Reshaping a nanobody against a CBS domain protein

An aspartate sits on a helix of our target, a CBS domain-containing protein from Actinomycetota, offering its charged side chain amid alanines and methionines. What should a nanobody place around it? Every structure and binding effect here comes from computation, not measurement.

The target sequence: MATLVRHVMTEEPKTLSASMSAADAAAMMANFDIGSILVVGDRNELAGIVTDRDIVIRVVAKRDDPLQVTLGDIATRLTVEVSPDTELADASKMMADHKVRRLPVTKNGDLVGIVSLGDVALALASKRTVGETLEEVSTSESTASRNDGPDQGTPDRVMASREGPPHA

The starting nanobody: QVQLVESGGGLVQPGGSLRLSCAASGFPLRNSISSWVRQAPGEGFEWVSSILLSGGTLDGDSAKGRFTTSRDDAKNTLYLQMSNLQPEDTGVYYCATNLGFPRDRGKYSWGQGTQVTVSS

Predicted structure:
Amino acid sequence: MATLVRHVMTEEPKTLSASMSAADAAAMMANFDIGSILVVGDRNELAGIVTDRDIVIRVVAKRDDPLQVTLGDIATRLTVEVSPDTELADASKMMADHKVRRLPVTKNGDLVGIVSLGDVALALASKRTVGETLEEVSTSESTASRNDGPDQGTPDRVMASREGPPHA
Amino acid sequence: QVQLVESGGGLVQPGGSLRLSCAASGFPLRNSISSWVRQAPGEGFEWVSSILLSGGTLDGDSAKGRFTTSRDDAKNTLYLQMSNLQPEDTGVYYCATNLGFPRDRGKYSWGQGTQVTVSS
């Protein structure tokens, strides 16, 4: 049977409500060493994504107050998504066709995960499909953000750090 | 110079309430994410809740519906209002804050903890 998205996806991706601020997103990015946050609406429906570059360009460059700018105001809408049961090869093709490096994974309307080009690469390393996906997506990338940072580095979360890992 | 001091713990009967406080000094709490974390005897740490720069909160499963986290920027103090306490809420409660930028990324300051015991 083919590899499915749920076999490789990152579960419980970091999210914030669209009503929260750009400053909240930046603090989460710093706290978890990640470059992007998924944005959800009041019913936990996926509303979009915000990257650290989006905050620089859409908030800092405009000299707006990051505590007053909401994520709903600056998020990039995500127009494609997959299910946990989608075959990984089909997810790879969707990334290439839509020129995206990540796809949100939803089940019954709820966000349940995120799958990245890196996840595809690890799972399909011996396959030519990975090469084609990377080639098509990389033409749109000029400054790579840290796409999937260690989700938690979860490291074991206690984080590894001896200074105590509160909620990670 | 950074210090976090928790207080407000104690012995309480099931169904009771407590308000924990975490007084911070050496830095403003409003500039970082601050969290409550607890540890039951013989167990690992469990994240309870966090409060973000805007004052918005993220709650763990144990906090939803029973615990409310808040921050008083003028007093530089973090609070955890706990209600309907049950024996499984027994443990040491710590506040922690990420001091963050740039050389402190990923580092947290922790308080000493305050004991909460829920027992009849």

Numbering is sequential along each chain, not by an antibody scheme. Substitutions are always in the binder, and each mutant is compared with the parent, the best design so far. At the outset, binder CDR2 lies against the helix bearing target Asp24, Ala27 and Met28, while CDR3 reaches target Asn31 and Asp33.

Problem 1. Suppose p.Leu53Ser, p.Ser54Gly and p.Tyr108Phe are present. Does the nanobody become a poorer binder? Solution. Yes, a far poorer one by prediction. In the parent, the backbones of Leu53 and Ser54 hydrogen-bond to target Asp24, as does the Ser54 side chain, and Tyr108 bonds to target Asn31. The mutant cannot be placed reliably, perhaps because glycine and phenylalanine each give up a bonding hydroxyl.

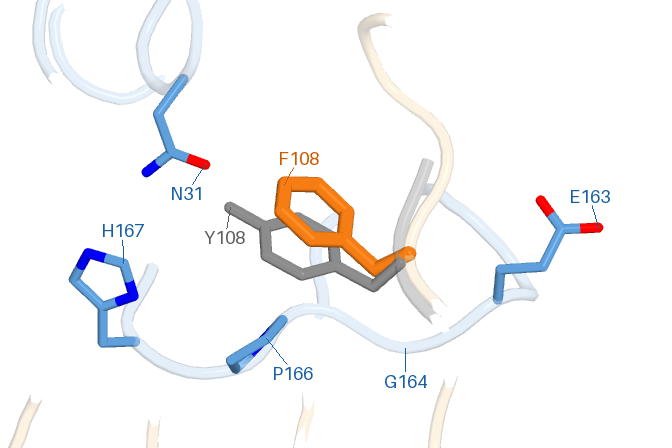
The p.Tyr108Phe substitution on the parent's pose near target Asn31 and Pro166, with the old side chain gray, the new one orange and target residues blue. Throughout, dashed lines are the polar contacts of just the one model drawn; a bond that most other predictions lack is treated as absent in the text.

Problem 2. Do p.Leu53Arg and p.Leu58Tyr affect binding? Solution. They seem to: predicted binding weakens sharply. The parent's Leu53 rests on target Ala27, and Leu58 on target Leu16 and Met28. No convincing complex emerges, but a charge and a larger, more polar ring plausibly suit these greasy surfaces less well.

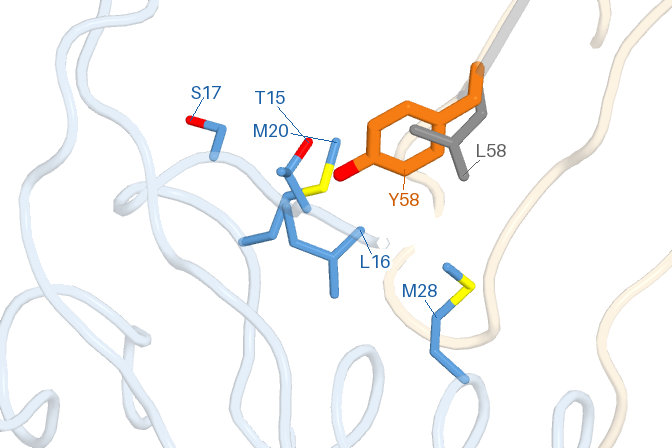
The p.Leu58Tyr substitution on the parent's pose, with target Leu16, Met20 and Met28.

Problem 3. Up, down or flat: where do p.Ile33Tyr and p.Leu53Phe send binding? Solution. Far down, in the model. Binder Ile33, in CDR1, nestles against target Ala27, Met28 and Asn31, and Leu53 shares Ala27. Two aromatic rings may crowd this stretch of helix, although the mutant's pose is too uncertain to show it.

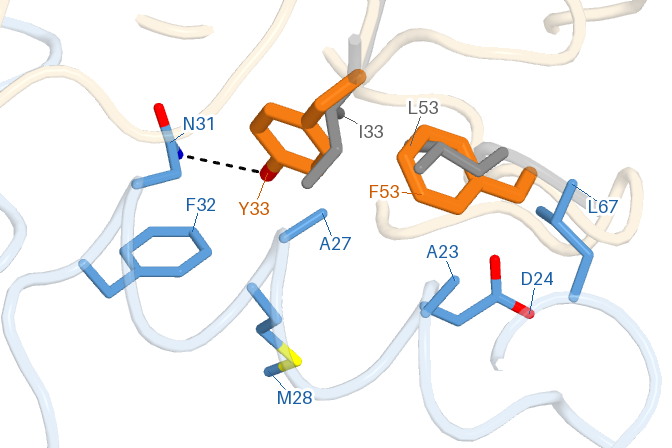
The p.Ile33Tyr and p.Leu53Phe substitutions, with target Asp24, Ala27, Met28 and Asn31.

Problem 4. Should we expect p.Leu53Gly, p.Thr57Lys and p.Asn98Ala to leave binding intact, or change it? Solution. Change it, much for the worse, as computed. Glycine has no side chain to lay on target Ala27, and alanine cannot reproduce the hydrogen bond from Asn98, in CDR3, to target Asn31. Thr57 only grazes target Met20 in the parent. With no dependable pose, we cannot divide the blame.

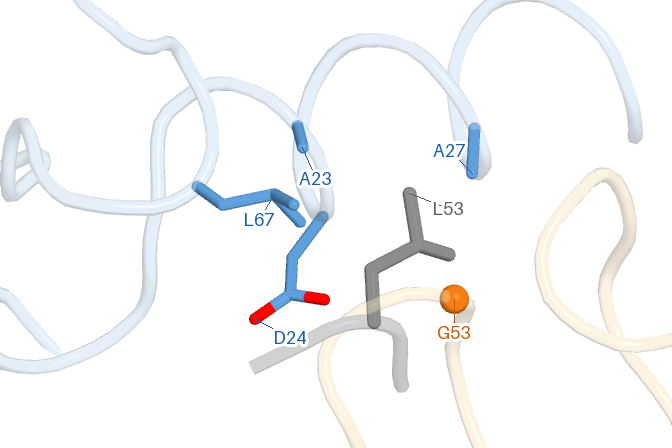
The p.Leu53Gly substitution, with target Ala23, Asp24 and Ala27.

Problem 5. Is the mutant with p.Leu52Ile and p.Leu58Val a gain, a loss or neutral? Solution. A large predicted loss. The parent's Leu52 lies on target Met20 and Asp24, and Leu58 on target Leu16 and Met28. Both replacements stay hydrophobic, yet no clear docking results. They branch closer to the backbone, and valine is shorter, so shape may matter as much as greasiness.

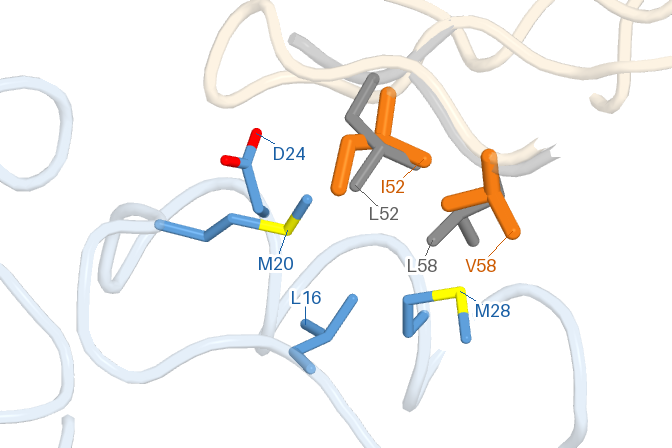
The p.Leu52Ile and p.Leu58Val substitutions on the parent's pose, with target Leu16, Met20, Asp24 and Met28.

Problem 6. Should p.Arg105Tyr, p.Gly106Asp and p.Tyr108Leu go into affinity maturation? Solution. No; they are predicted to undermine binding severely. In the parent's CDR3, Arg105 forms a salt bridge with target Asp33, Gly106 brushes target Ser161, and Tyr108 bonds to target Asn31. The mutant finds no assured position, possibly because it can supply neither that charge nor that hydrogen bond.

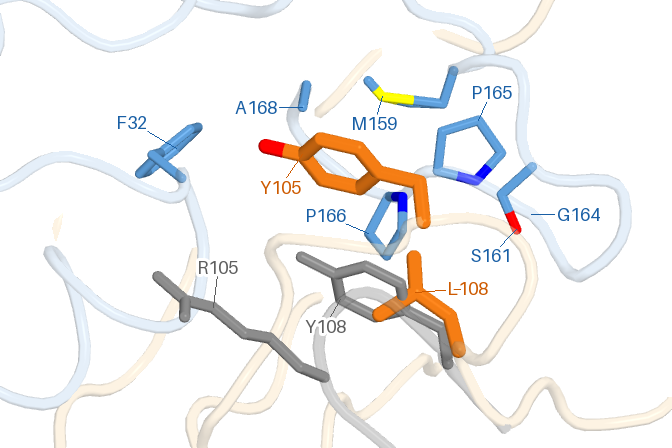
The p.Arg105Tyr and p.Tyr108Leu substitutions on the parent's pose, with target Phe32, Met159 and Ser161.

Problem 7. Suppose the nanobody carries p.Leu52Pro, p.Gly106Asp and p.Tyr108Val. Is it a poorer binder? Solution. Yes, much poorer in the prediction. Proline shortens the side chain that meets target Met20 and Asp24, aspartate puts a charge near target Ser161, and valine cannot bond to target Asn31 as Tyr108 does. Any of these could explain why the pose is unresolved.

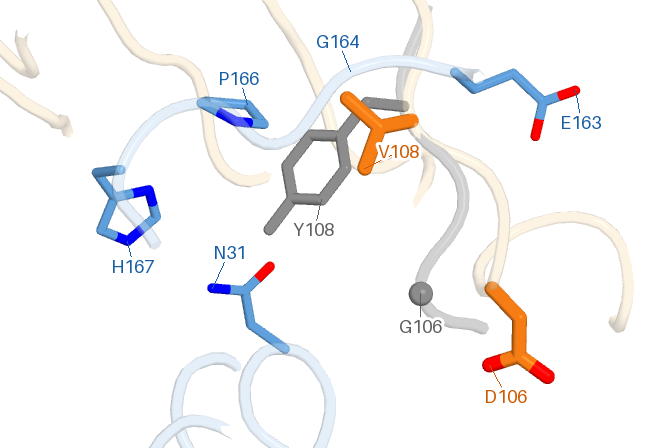
The p.Gly106Asp and p.Tyr108Val substitutions on the parent's pose, with target Asn31, Glu163 and Pro166.

Problem 8. Do p.Leu53Pro and p.Gly100Leu affect binding? Solution. They seem to: predicted binding improves. Proline lacks a backbone NH, and position 53 loses its hydrogen bond to target Asp24, but the ring packs against both Asp24 and Ala27. In CDR3, Gly100 makes no lasting contact, whereas Leu100 covers target Ala30 and Asn31. The pose shifts, and binder Leu52 gains target Met28. Added packing, and perhaps a stiffer CDR2, may outweigh the lost bond, though neither substitution is tested alone. Both pass into the new parent.

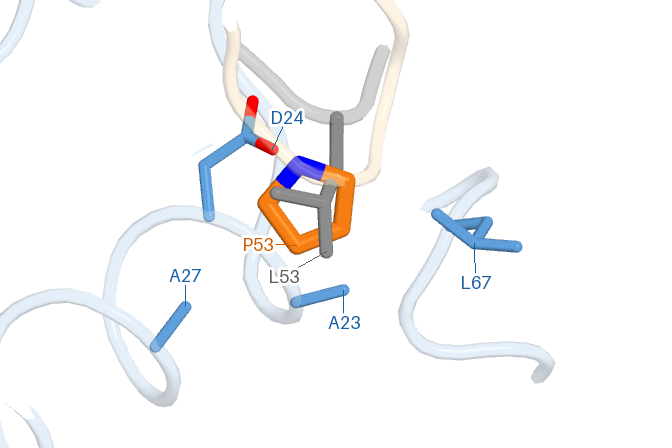
The p.Leu53Pro substitution, with target Ala23, Asp24 and Ala27.

Problem 9. Up, down or flat: what do p.Pro53Trp, p.Ser54Tyr and p.Thr57Leu do to binding? Solution. Down, steeply, by prediction. The parent's compact Pro53 and Ser54 sit close against target Asp24, while Thr57 skims target Met20. The mutant has no credible placement; two large rings probably struggle to preserve that fit and the serine's hydrogen bonds.

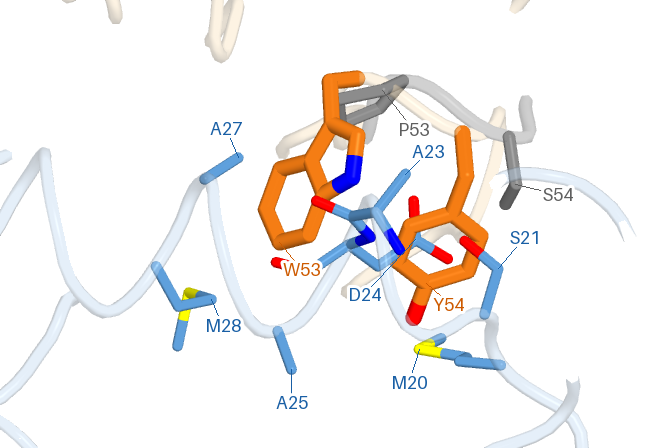
The p.Pro53Trp and p.Ser54Tyr substitutions on the parent's pose, with target Met20, Asp24 and Ala27.

Problem 10. Should we expect p.Ser54Thr, p.Asn98Asp and p.Leu100Tyr to preserve binding, or change it? Solution. Change it, greatly for the worse, in the model. Threonine keeps a hydroxyl but adds a methyl beside target Asp24. Aspartate replaces an amide bonded to target Asn31 with a charge, and tyrosine enlarges the residue lying on target Ala30 and Asn31. The complex is too uncertain to tell us which matters.

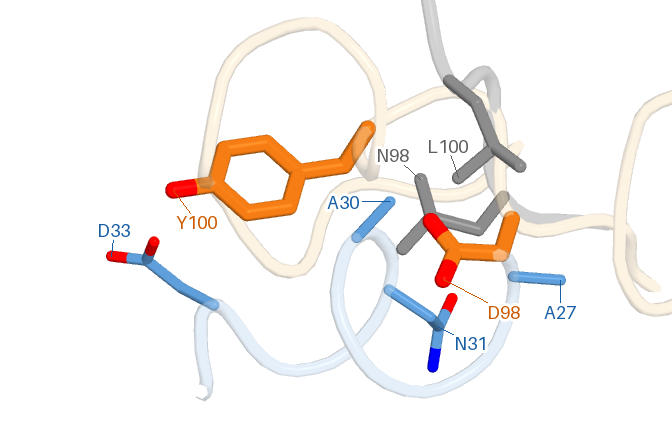
The p.Asn98Asp and p.Leu100Tyr substitutions on the parent's pose, with target Ala30, Asn31 and Asp33.

Problem 11. How do we label p.Arg30Leu with p.Gly56Leu and p.Leu58Trp: gain, loss or neutral? Solution. A heavy computed loss. Binder Arg30 and Gly56 make only glancing contact with target Leu67 and Met20, respectively, while Leu58 now leans on target Leu16 and Met20. No trustworthy pose appears. Leucine and tryptophan together may bring more bulk than the Met20 patch accepts.

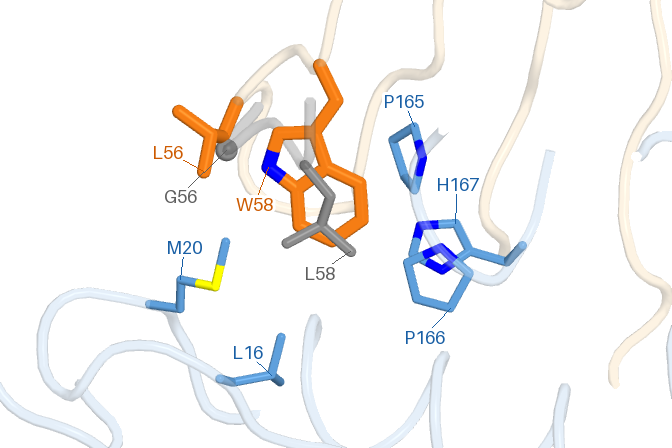
The p.Gly56Leu and p.Leu58Trp substitutions, with target Leu16, Met20 and Pro165.

Problem 12. Do p.Gly56Thr and p.Tyr108Gly belong in affinity maturation? Solution. No; predicted binding suffers badly. Threonine adds a small side chain near target Met20. Glycine removes a ring that, in this parent, bonds to target Asn31 and packs against target Val158 and Met159. That removal looks the likelier cause, but the mutant settles nowhere convincingly.

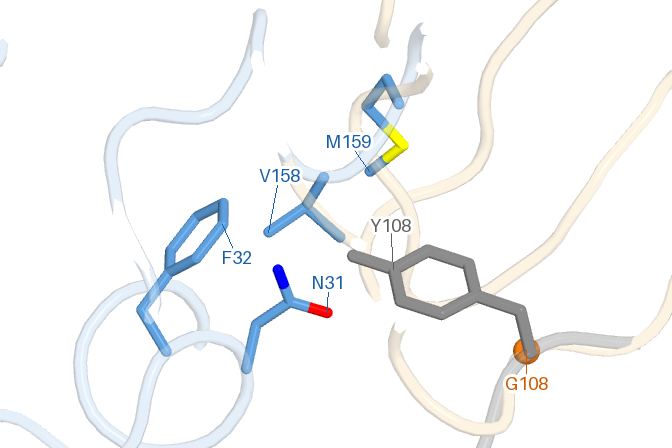
The p.Tyr108Gly substitution on the parent's pose, with target Asn31, Val158 and Met159.

Problem 13. Suppose we have p.Asn98Ser and p.Tyr108Phe. Is this a poorer binder? Solution. Yes, it is predicted to be poorer. Ser98 keeps the hydrogen bond to target Asn31 but loses the asparagine's packing there. Phe108, lacking a hydroxyl, merely brushes Asn31, and in a shifted pose it no longer rests on target Val158 and Met159. The hydroxyl may help hold the ring in place, though the serine could share responsibility.

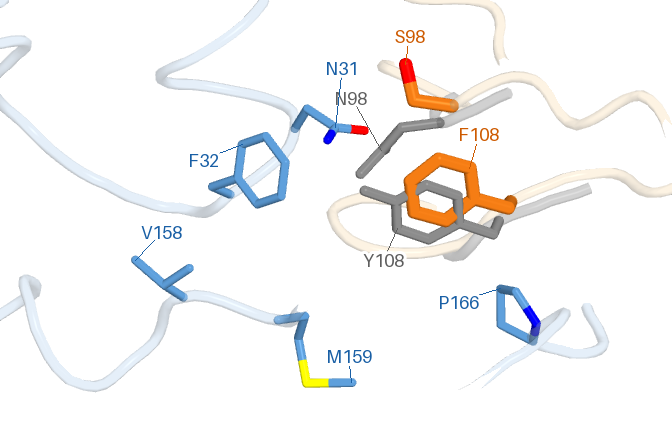
The p.Asn98Ser and p.Tyr108Phe substitutions, with target Asn31, Val158 and Met159.

Problem 14. Do p.Leu52Phe, p.Gly56Thr and p.Arg103Glu affect binding? Solution. They appear to: modelled binding improves. Phe52 keeps the leucine's contacts with target Met20, Asp24 and Met28 and adds target Leu16 and Val158, as a broad ring can on a hydrophobic patch. Thr56 packs against target Met20, which glycine hardly reaches. Position 103 has no stable contact before or after, so contacts leave its role unexplained. Elsewhere, binder Arg105 regains the starting design's salt bridge to target Asp33, while Asn98 loses its bond to target Asn31 and Tyr108 its packing on target Val158. Fuller coverage of the patch is a plausible reason, but the credit is shared. All three substitutions enter the new parent.

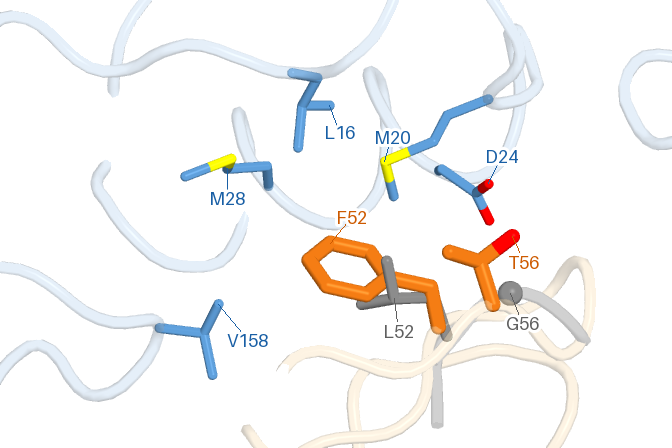
The p.Leu52Phe and p.Gly56Thr substitutions, with target Leu16, Met20, Asp24, Met28 and Val158.

Problem 15. Up, down or flat: where does binding go with p.Pro53Ala, p.Ser54Asn and p.Leu58Ile? Solution. A long way down, as computed. Pro53 now fits against target Ala23, Asp24 and Ala27, while Leu58 scarcely meets target Val158. Alanine offers less surface, and asparagine may be too long to copy the serine's bonding to target Asp24, though no firm pose confirms this.

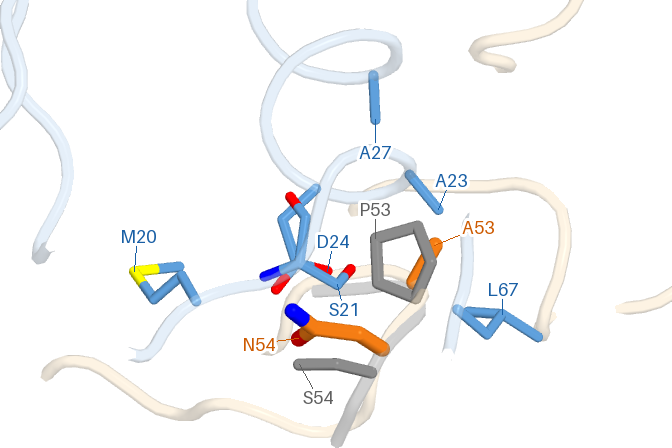
The p.Pro53Ala and p.Ser54Asn substitutions on the parent's pose, with target Ala23, Asp24 and Ala27.

Problem 16. Should we expect p.Pro53Lys and p.Asn98Gly to leave binding intact, or change it? Solution. Change it, for the worse and by a wide predicted margin. Lysine could in principle pair with target Asp24, but it gives up the proline's snug fit between target Ala23 and Ala27. Glycine forfeits the packing of Asn98 on target Asn31. Either might account for the ill-defined complex.

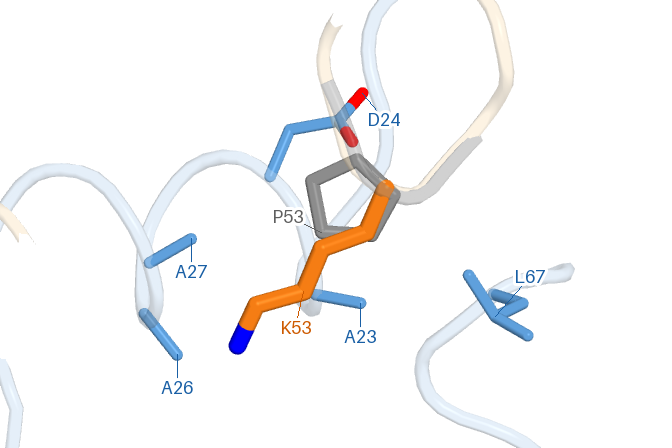
The p.Pro53Lys substitution on the parent's pose, with target Ala23, Asp24 and Ala27.

Problem 17. Gain, loss or neutral: how do we label p.Pro28Asn, p.Phe52Leu and p.Tyr108Arg? Solution. A major loss, by prediction. Binder Pro28 has no regular target contact, and Leu52 serves in earlier parents, albeit with less reach. Suspicion therefore falls on replacing Tyr108, which now bonds to target Asn31 and the backbone of target Val158 and Ala160, and packs on target Met159. Flexible, charged arginine may imitate this poorly, but its placement remains doubtful.

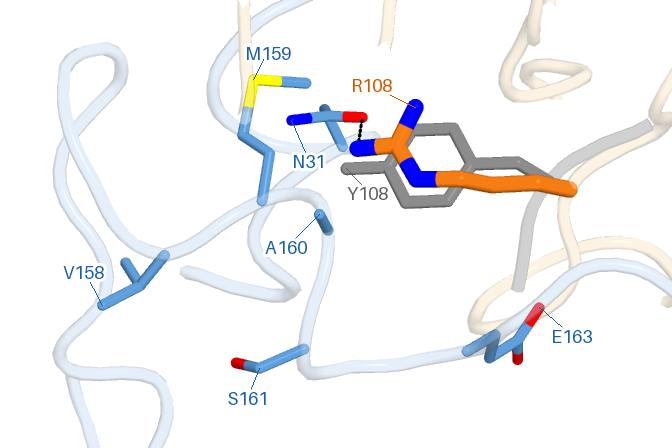
The p.Tyr108Arg substitution, with target Asn31, Val158, Met159 and Ala160.

Problem 18. Should p.Phe52Arg, p.Thr56Asp and p.Tyr108Lys go into affinity maturation? Solution. No; they are expected to damage binding greatly. Each puts a charge where the parent packs against methionine: Phe52 on target Met20 and Met28, Thr56 on Met20, and Tyr108 on target Met159. Burying charges is costly, which may be why no persuasive pose is found.

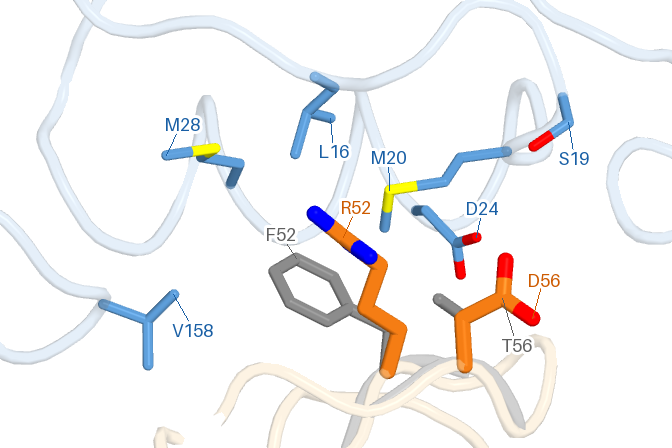
The p.Phe52Arg, p.Thr56Asp and p.Tyr108Lys substitutions on the parent's pose, with target Met20, Asp24, Met28 and Val158.

The best design is therefore mutant 14, carrying p.Leu52Phe, p.Leu53Pro, p.Gly56Thr, p.Gly100Leu and p.Arg103Glu. It is predicted to bind far better than the start, with moderate confidence in the modelled interface.

Its sequence: QVQLVESGGGLVQPGGSLRLSCAASGFPLRNSISSWVRQAPGEGFEWVSSIFPSGTTLDGDSAKGRFTTSRDDAKNTLYLQMSNLQPEDTGVYYCATNLLFPEDRGKYSWGQGTQVTVSS

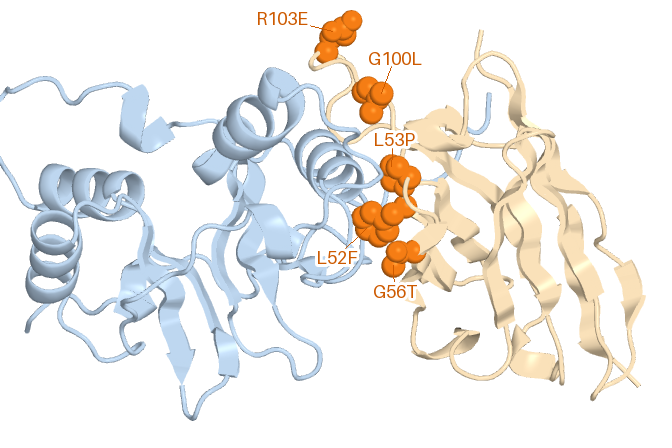
The whole final complex, with the target pale blue, the binder pale orange and side chains that differ from the start as orange spheres.

What, then, does this target want? Since substitutions always come in groups, the preferences at single positions are inferences. Along the helix, the predictions favor compact binder residues: Pro53 against target Ala23, Asp24 and Ala27, Ser54 bonding to target Asp24, and Ile33 on target Ala27, Met28 and Asn31. On the neighboring hydrophobic patch, they favor a broad ring, binder Phe52, with the small Thr56 on target Met20.

In CDR3, they favor keeping Asn98 against target Asn31, Arg105 opposite target Asp33, and Tyr108, with both ring and hydroxyl, linking the helix to the target loop around Met159. Leu100 and Glu103 arrive with improvements but hold no steady contact in the final model. Binder framework residues Val37, Phe45, Trp47, Ser50, Tyr94 and Trp110 also cradle the target loop from Arg157 to Pro166, though none is varied. The predictions disfavor charges on the hydrophobic patch, large rings at binder positions 33, 53, 54 and 58, and any of the tested combinations that replace Ser54, Asn98 or Tyr108.